User: Which surface of the target does this nanobody cover? The target is a Mor transcription activator domain-containing protein from Pasteurellaceae.
Target sequence: MLSFKEFAYAFQSSVQEAEALGLKGEELSSKALKTFQFKCGGLNLYIPKWKSSHQTSDRDKAIIEEFNGINHTELAKKYGLSVQWIYSILRKSKKKQEKAQNETH
Starting nanobody: EVQLQASGGGFVQPGGSLRLSCAASGYRIRLFPVGWFRQAPGKEREFVSAIMATPEGTTYYADSVKGRFTISRDNSKNTVYLQMNSLRAEDTATYYCAPGYFRGGKFHPESYDYWGQGTQVTVSS

Predicted starting complex, target first:
Amino acid sequence: MLSFKEFAYAFQSSVQEAEALGLKGEELSSKALKTFQFKCGGLNLYIPKWKSSHQTSDRDKAIIEEFNGINHTELAKKYGLSVQWIYSILRKSKKKQEKAQNETH
Amino acid sequence: EVQLQASGGGFVQPGGSLRLSCAASGYRIRLFPVGWFRQAPGKEREFVSAIMATPEGTTYYADSVKGRFTISRDNSKNTVYLQMNSLRAEDTATYYCAPGYFRGGKFHPESYDYWGQGTQVTVSS
């Protein structure tokens, strides 16, 4: 299976290679598609829905790592979120840790 | 971690030949352009050769190696090769391979995190 990250890079690279060969317009897009098919043909790909692909998980991981017990407001300002949302992220992380510990015993 | 590992270096006399290999683990070489770079002690890293991942496998060479070096790709072995013929003292360097992309008609390597250790080529009488 082809990851979405691999798909995105292969797609972008195929366009860039066609451009570097001096193609433009329809010739560029046709070449890029053929090159992409050559690279990825026969592989399975899941294409996520457009609005579900934002990077909430990476942001939340960074917030959890940067939390020091008292910097809720600073994190909210840094990441463009409400302070209430920062508390929600931290509560959700704590519940996940408690559930994982209970399941191992 | 994804890495491209160069190998096949060694000691060779002027006029000799070597074939370098660039093998990837956890990385599908067929998806990406790949380039070779080299660095001699006290000098900046310089471009040697690159190959597209298109069906045609279009190749690029630095002027200093044109006609002597040949880059090739074998997707079935997940490996890129650099055949170096007619070697000269100035070809002495550590050789690296890296994935990258083309922009403005030139090959641009990805971050150095992908480059691995490299392989030493020494050309001396």

Reply: Mostly one face built from helices, with both oily and charged patches. Target residues Y9, A20, L21 and F38 offer nonpolar or aromatic surface, E6 and E17 are acidic, and K31 and K39 are basic. All three of the binder's CDR loops take part: R28 to P33 in CDR1, M52 to T58 in CDR2, and G100 and F102 in CDR3. Numbering simply counts along each chain. Nothing here was measured in a laboratory: the structures and the effects on binding are all computational predictions. The starting nanobody is the first reference.

User: Is P55->F/F102->L harmful or helpful?

Reply: Harmful, apparently: weaker binding is predicted, so the reference stays. In the reference, P55 in CDR2 rests on target F38, and F102 in CDR3 rests on target A20. The variant has no reliable modelled pose, so its new contacts are unknown. Leucine is nonpolar but lacks phenylalanine's ring, which may matter at 102; the pair can't be separated.

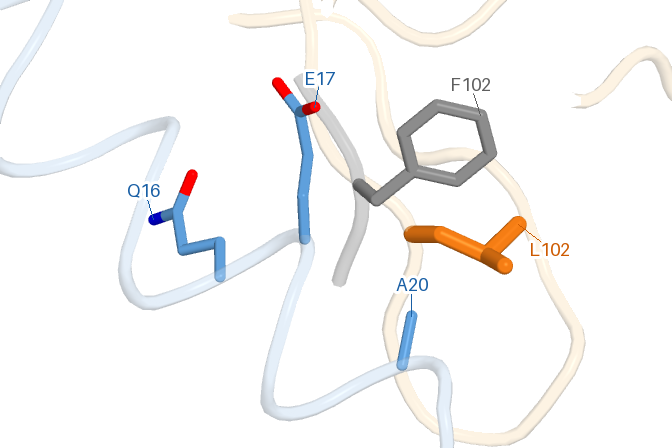
Close-up of F102->L, with the old side chain in gray, the new one in orange and target residues Q16, E17 and A20 in blue. Dashes in these pictures mark polar contacts in a single prediction; the text goes by what most predictions agree on, which may be fewer bonds.

User: Thinking about Y27->V/F102->H for the binder. Worth it?

Reply: Probably not; binding is predicted to fall, and the reference is unchanged. Y27 in CDR1 only grazes target Y9, while F102 has the firmer contact, with A20. How the variant would sit can't be modelled with confidence. One plausible reason is that histidine is more polar than phenylalanine, a poorer match for an alanine. Y27->V may contribute too.

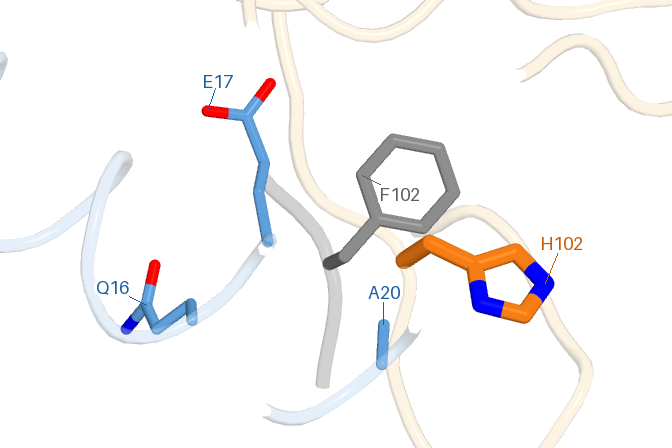
Close-up of F102->H, laid onto the earlier design's pose, with target residues Q16, E17 and A20.

User: Does F102->Y improve the affinity of this binder for the target?

Reply: No, predicted affinity drops, and the reference stands. This substitution is alone, so the loss belongs to position 102. Tyrosine keeps the ring and adds a hydroxyl; that extra polar group may be unwelcome where F102 meets target A20. The variant's own contacts can't be read reliably.

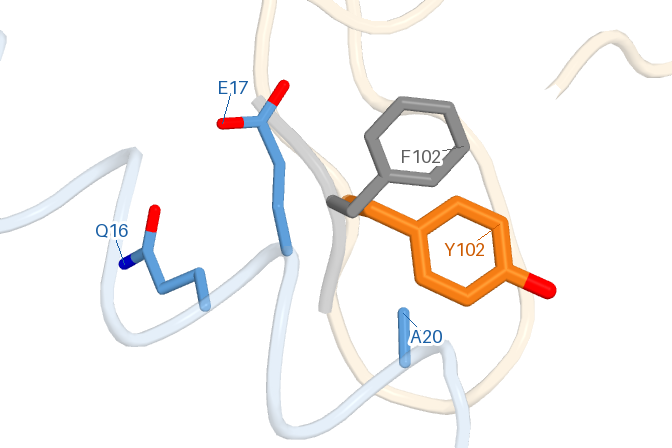
Close-up of F102->Y, laid onto the earlier design's pose, with target residues Q16, E17 and A20.

User: Is R30->W harmful or helpful?

Reply: Harmful, apparently, with weaker binding predicted; R30 is kept. In CDR1, the R30 side chain hydrogen-bonds to the backbone of target K39. W30 keeps that bond in the model and also lies against K39. Elsewhere, though, L31 loses its packing on target E6, and the backbone of G100 loses its hydrogen bond to target Y9. Tryptophan's bulk may disturb these neighbors, costing more than it gains.

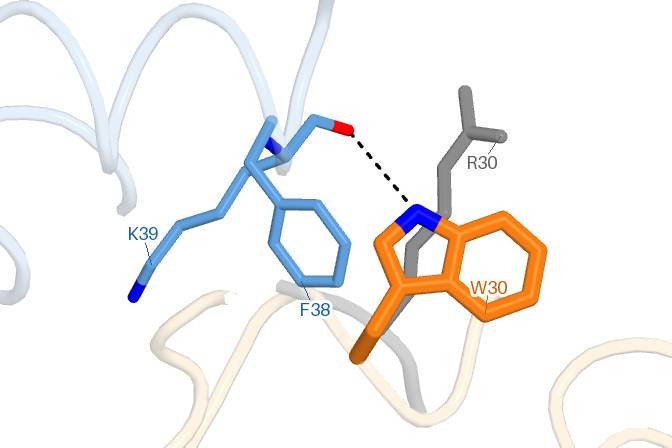
Close-up of R30->W, with the old binder laid onto the new pose, beside target residues F38 and K39.

User: Thinking about M52->L/P55->E/E56->D for the binder. Worth it?

Reply: Probably not; a fall in binding is predicted, and none of the three is carried forward. All sit in CDR2. M52 packs against target E17, A20 and L21, P55 against F38, and E56 forms a salt bridge with K31. Aspartate keeps the charge of E56 but is shorter, so it may reach K31 less well. That is only one possibility: the variant's pose is uncertain, and the design doesn't show which substitution is to blame.

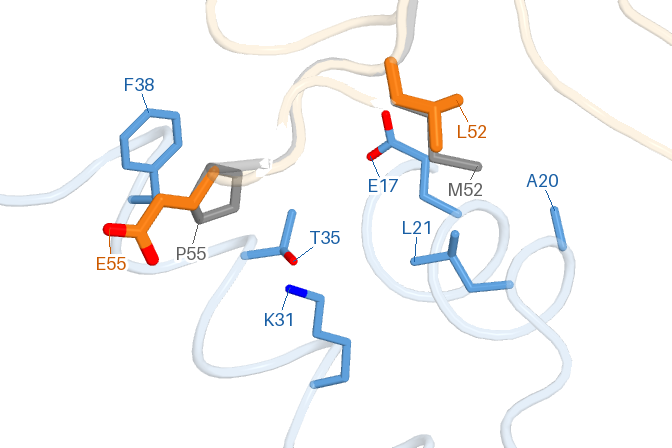
Close-up of M52->L and P55->E, laid onto the earlier design's pose, with target residues E17, A20, L21, K31, T35 and F38.

User: Does L31->T/A53->N/Y101->W improve the affinity of this binder for the target?

Reply: No, affinity is predicted to drop sharply, so the reference remains. L31 in CDR1 packs on target E6 and K39, and its backbone hydrogen-bonds to K39. A53 in CDR2 makes a backbone hydrogen bond to E17, and Y101 in CDR3 lightly touches Y9 and Q16. Threonine is smaller and more polar than leucine, which could weaken the packing at 31. With three changes and no dependable pose, the blame can't be assigned.

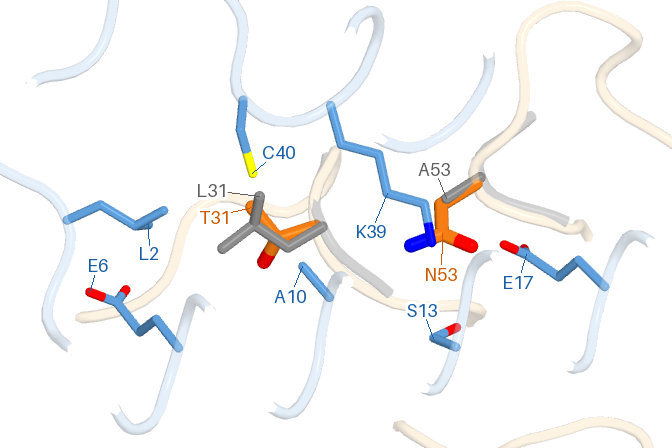
Close-up of L31->T and A53->N, laid onto the earlier design's pose, with target residues L2, E6, A10, S13, E17, K39 and C40.

User: Is L31->W/T54->N harmful or helpful?

Reply: Neither, apparently: predicted binding is about the same, and the reference is retained. W31 reaches more of the target, packing on L2, E6, A10, K39 and C40. But N54 in CDR2 only skims the surface where T54 had packed on E17 and T35. The whole pose shifts, and P33 loses its packing on E17 while G100 loses its backbone hydrogen bond to Y9. Gains and losses may roughly cancel.

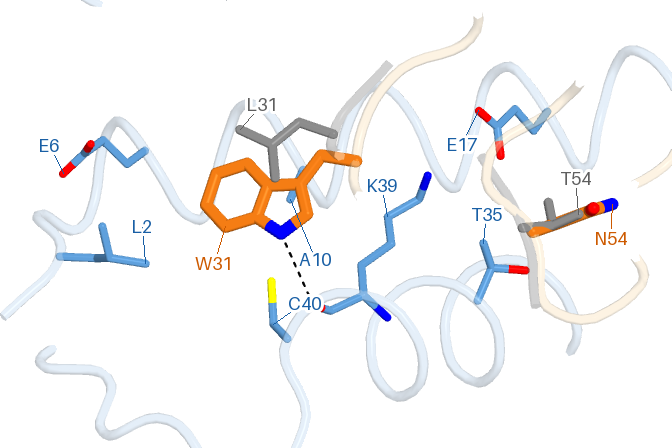
Close-up of L31->W and T54->N, with the old binder laid onto the new pose, beside target residues L2, E6, A10, E17, T35, K39 and C40.

User: Thinking about Y101->P for the binder. Worth it?

Reply: Probably not; binding is predicted to weaken, and Y101 stays. Its contact with target Y9 and Q16 is slight, so lost contact alone may not explain the result. Proline also stiffens the backbone, which might disturb G100 and F102 on either side. Without a trustworthy pose, that remains a guess.

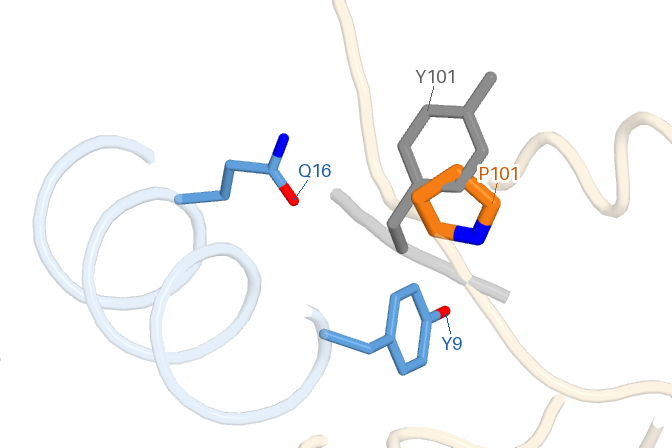
Close-up of Y101->P, laid onto the earlier design's pose, with target residues Y9 and Q16.

User: Does Y27->A/P33->K/A53->D improve the affinity of this binder for the target?

Reply: No, a large drop in affinity is predicted, and the reference is unchanged. Y27 grazes target Y9, P33 packs on E17, and the backbone of A53 hydrogen-bonds to E17. D53 would bring a negative charge close to the negative E17, so repulsion is a reasonable suspect. The variant's pose is unclear, and the other two substitutions may share the blame.

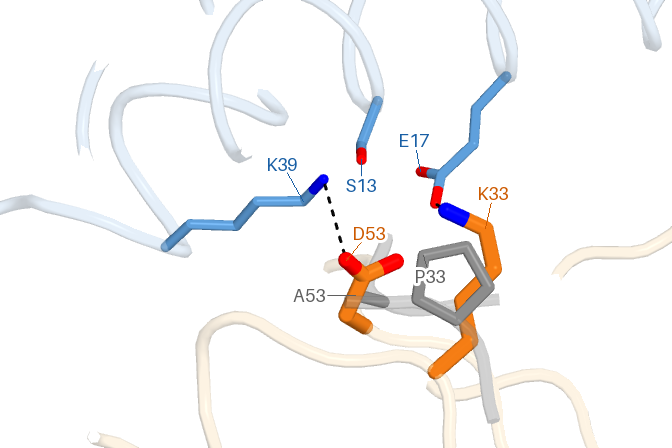
Close-up of P33->K and A53->D, with target residues S13, E17 and K39.

User: Is F102->W/E110->D harmful or helpful?

Reply: Harmful, apparently, and by a wide predicted margin; the reference holds. F102 packs on target A20, while E110, also in CDR3, just brushes Y9. Tryptophan is aromatic but larger than phenylalanine, so it may not fit the same space. E110->D keeps the charge on a shorter side chain, and its share is unknown, as are the variant's contacts.

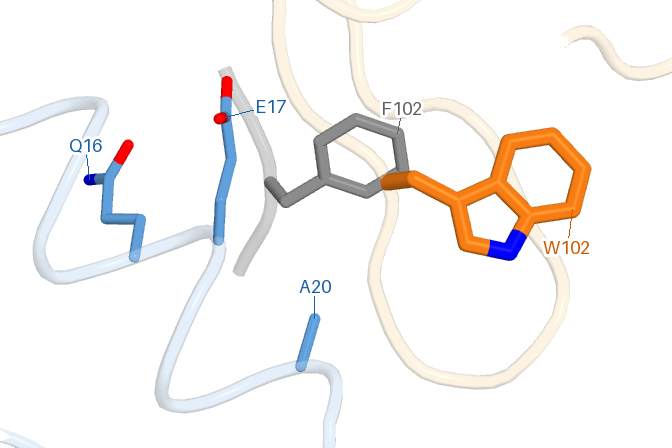
Close-up of F102->W, with target residues Q16, E17 and A20.

User: Thinking about T58->N/Y101->F/F102->Y for the binder. Worth it?

Reply: Probably not; predicted binding falls, and the reference carries on. T58 in CDR2 packs on target L21, Y101 lightly touches Y9 and Q16, and F102 packs on A20. F102->Y was already predicted to weaken binding by itself, so it may account for some of this loss. The pose is too uncertain to show what the other two do.

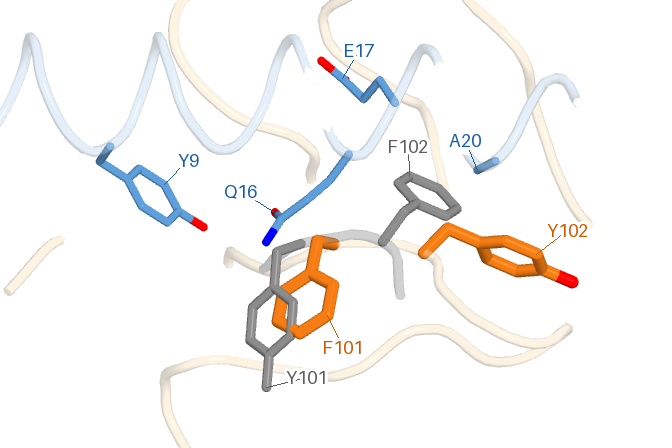
Close-up of Y101->F and F102->Y, laid onto the earlier design's pose, with target residues Y9, Q16, E17 and A20.

User: Does Y101->R/S111->D improve the affinity of this binder for the target?

Reply: Yes, affinity is predicted to improve, and both substitutions enter the new reference. Where Y101 barely met the target, R101 packs on Y9, Q12 and Q16 and hydrogen-bonds to Q12. A long, polar, charged side chain plausibly suits this patch, with its two glutamines. Position 111 in CDR3 has no steady target contact before or after, so any effect of D111 is unexplained. R28 also gains packing on target L43.

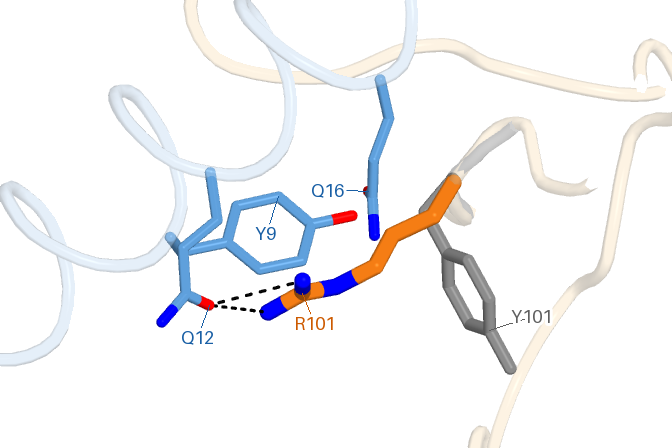
Close-up of Y101->R, with the old binder laid onto the new pose, beside target residues Y9, Q12 and Q16.

User: Is Y27->G/L31->M/P55->E harmful or helpful?

Reply: Helpful, apparently: stronger binding is predicted, and all three join the reference. The contacts don't fully explain why. Y27 had packed on target E6, and G27 has no steady contact. M31 packs on L2 and K39 just as L31 did, and E55 packs on F38 as P55 did. E55 does add a negative charge near the target's lysines, which may help. P55->E was also part of an earlier losing design, so its effect may depend on its companions.

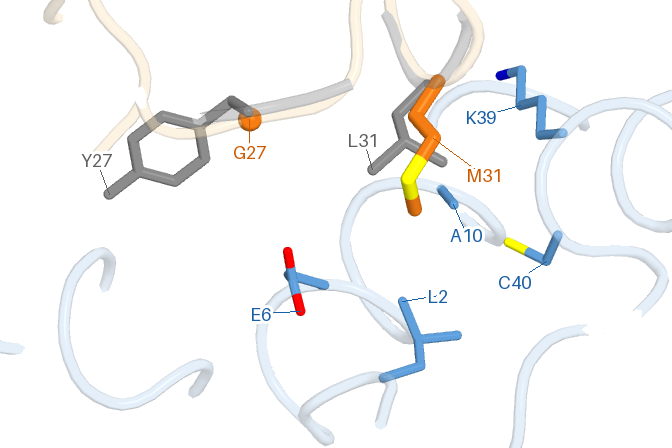
Close-up of Y27->G and L31->M, with the old binder laid onto the new pose, beside target residues L2, E6, A10, K39 and C40.

User: Thinking about M31->G/A53->Y/Y112->R for the binder. Worth it?

Reply: Probably not; a large fall in binding is predicted, and the reference keeps M31, A53 and Y112. M31 packs on target L2 and K39, whereas G31 has no side chain to do so and only grazes K39. Y53 keeps the backbone hydrogen bond to E17 and adds packing on F38 and K39, yet the design still ranks far lower. Position 112 lacks steady contact either way. The pose shifts too, so losing M31's side chain is a likely factor, not a proven one.

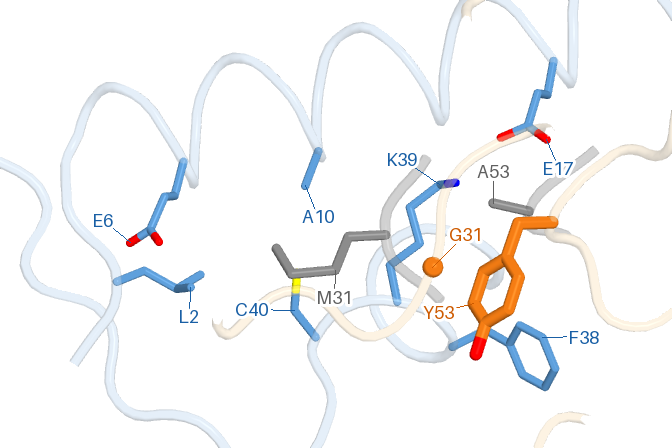
Close-up of M31->G and A53->Y, with target residues L2, E6, A10, E17, F38, K39 and C40.

User: Does R28->I/M52->L/E55->P improve the affinity of this binder for the target?

Reply: No, affinity is predicted to drop a great deal, and the reference is kept. R28 packs on target L43, M52 on E17, A20 and L21, and E55 on F38. Two of the changes remove charge, and E55->P restores the starting residue. Losing E55's negative charge near the lysines may hurt, but no reliable pose separates the three effects.

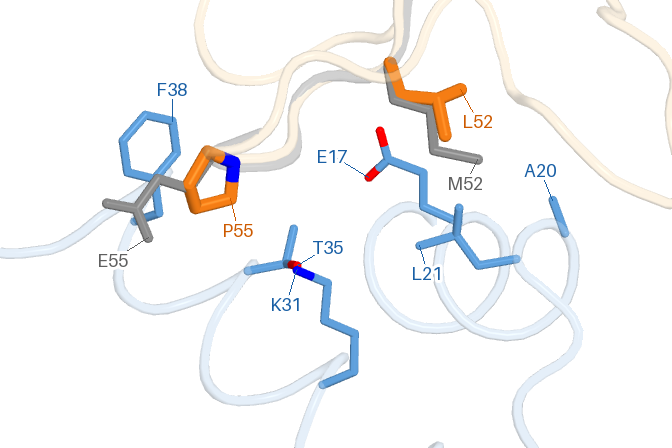
Close-up of M52->L and E55->P, laid onto the earlier design's pose, with target residues E17, A20, L21, K31, T35 and F38.

User: Is A53->D/G105->A harmful or helpful?

Reply: Harmful, apparently, with a large predicted loss; A53 and G105 remain. The backbone of A53 hydrogen-bonds to target E17, and G105 in CDR3 lightly touches A20. As before, an acid at 53 would sit near the acidic E17, so repulsion may be the cause. G105->A could also contribute, and the variant's pose is not dependable.

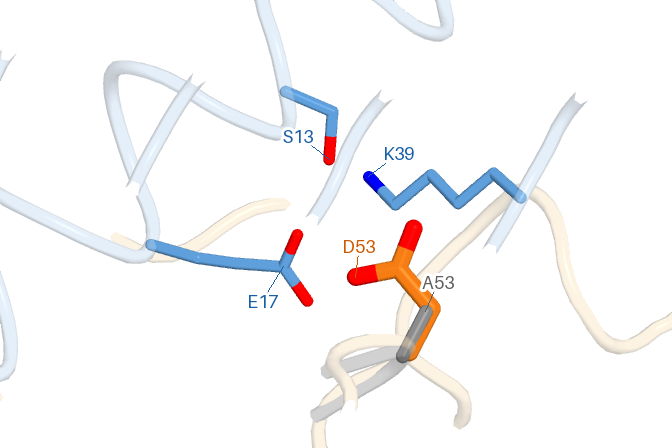
Close-up of A53->D, laid onto the earlier design's pose, with target residues S13, E17 and K39.

User: Thinking about F32->H for the binder. Worth it?

Reply: Probably, yes. A gain in binding is predicted, and H32 enters the reference. F32 in CDR1 packs on target Y9. H32 still packs there and adds a hydrogen bond to Y9. Histidine is both aromatic and polar, which plausibly suits a tyrosine. This substitution is alone, so the predicted gain is its own.

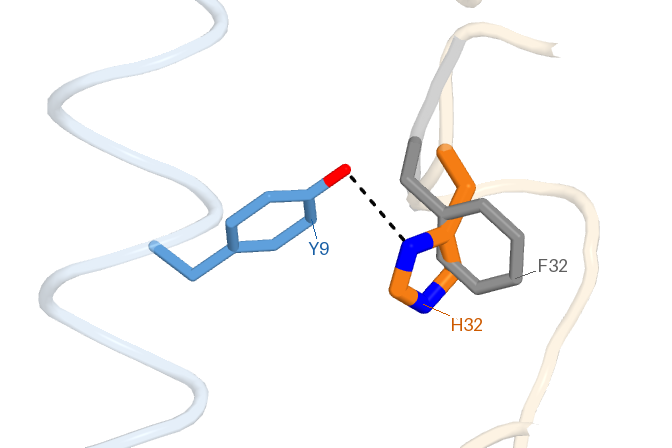
Close-up of F32->H, with target residue Y9.

User: Which design is the best overall, and how does it compare with the start?

Reply: The one carrying Y27->G, L31->M, F32->H, P55->E, Y101->R and S111->D. It is predicted to bind far better than the starting nanobody, though its modelled interface earns only moderate confidence. In that model, E55 also forms a salt bridge with target K34.
Final nanobody: EVQLQASGGGFVQPGGSLRLSCAASGGRIRMHPVGWFRQAPGKEREFVSAIMATEEGTTYYADSVKGRFTISRDNSKNTVYLQMNSLRAEDTATYYCAPGRFRGGKFHPEDYDYWGQGTQVTVSS

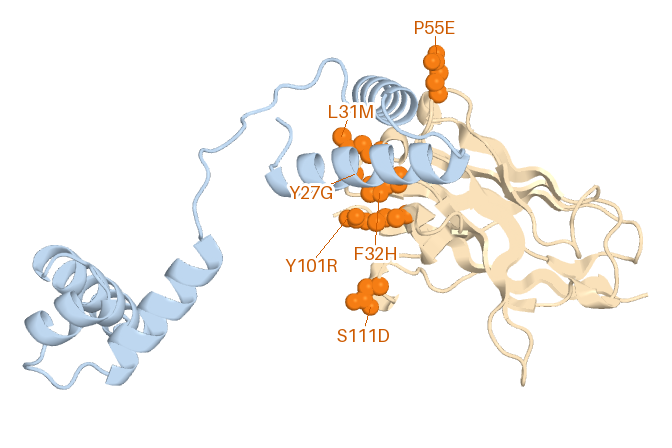
The whole final complex, with the target in pale blue, the binder in pale orange and the side chains that differ from the start as orange spheres.

User: So what does this target want from a binder?

Reply: The predictions favor matching each patch of the target in size, polarity and charge. Around target Y9, they favor an aromatic side chain that can also hydrogen-bond at 32, as histidine does, and a long, polar arginine at 101, reaching Q12 and Q16. Against A20, they favor phenylalanine at 102: tyrosine alone is predicted to be worse, and leucine, histidine and tryptophan all appear in losing combinations.

At 31, a sizeable nonpolar side chain looks best. Methionine belongs to a winning combination and tryptophan to a neutral one, while threonine and glycine appear in heavily losing ones. R30 is worth keeping, since tryptophan alone is predicted to weaken binding there.

In CDR2, M52 covers E17, A20 and L21, and leucine there appears only in losing combinations. Acids at 55 and 56 suit K34 and K31, though the case for E55 rests on mixed designs. At 53, small alanine is the safest choice: asparagine, tyrosine and aspartate all feature in large predicted losses, and aspartate also puts a negative charge near E17.

The main things to avoid are acids beside E17, a changed ring at 102, and a lost side chain at 31. Where substitutions came together, these remain leads to test one at a time.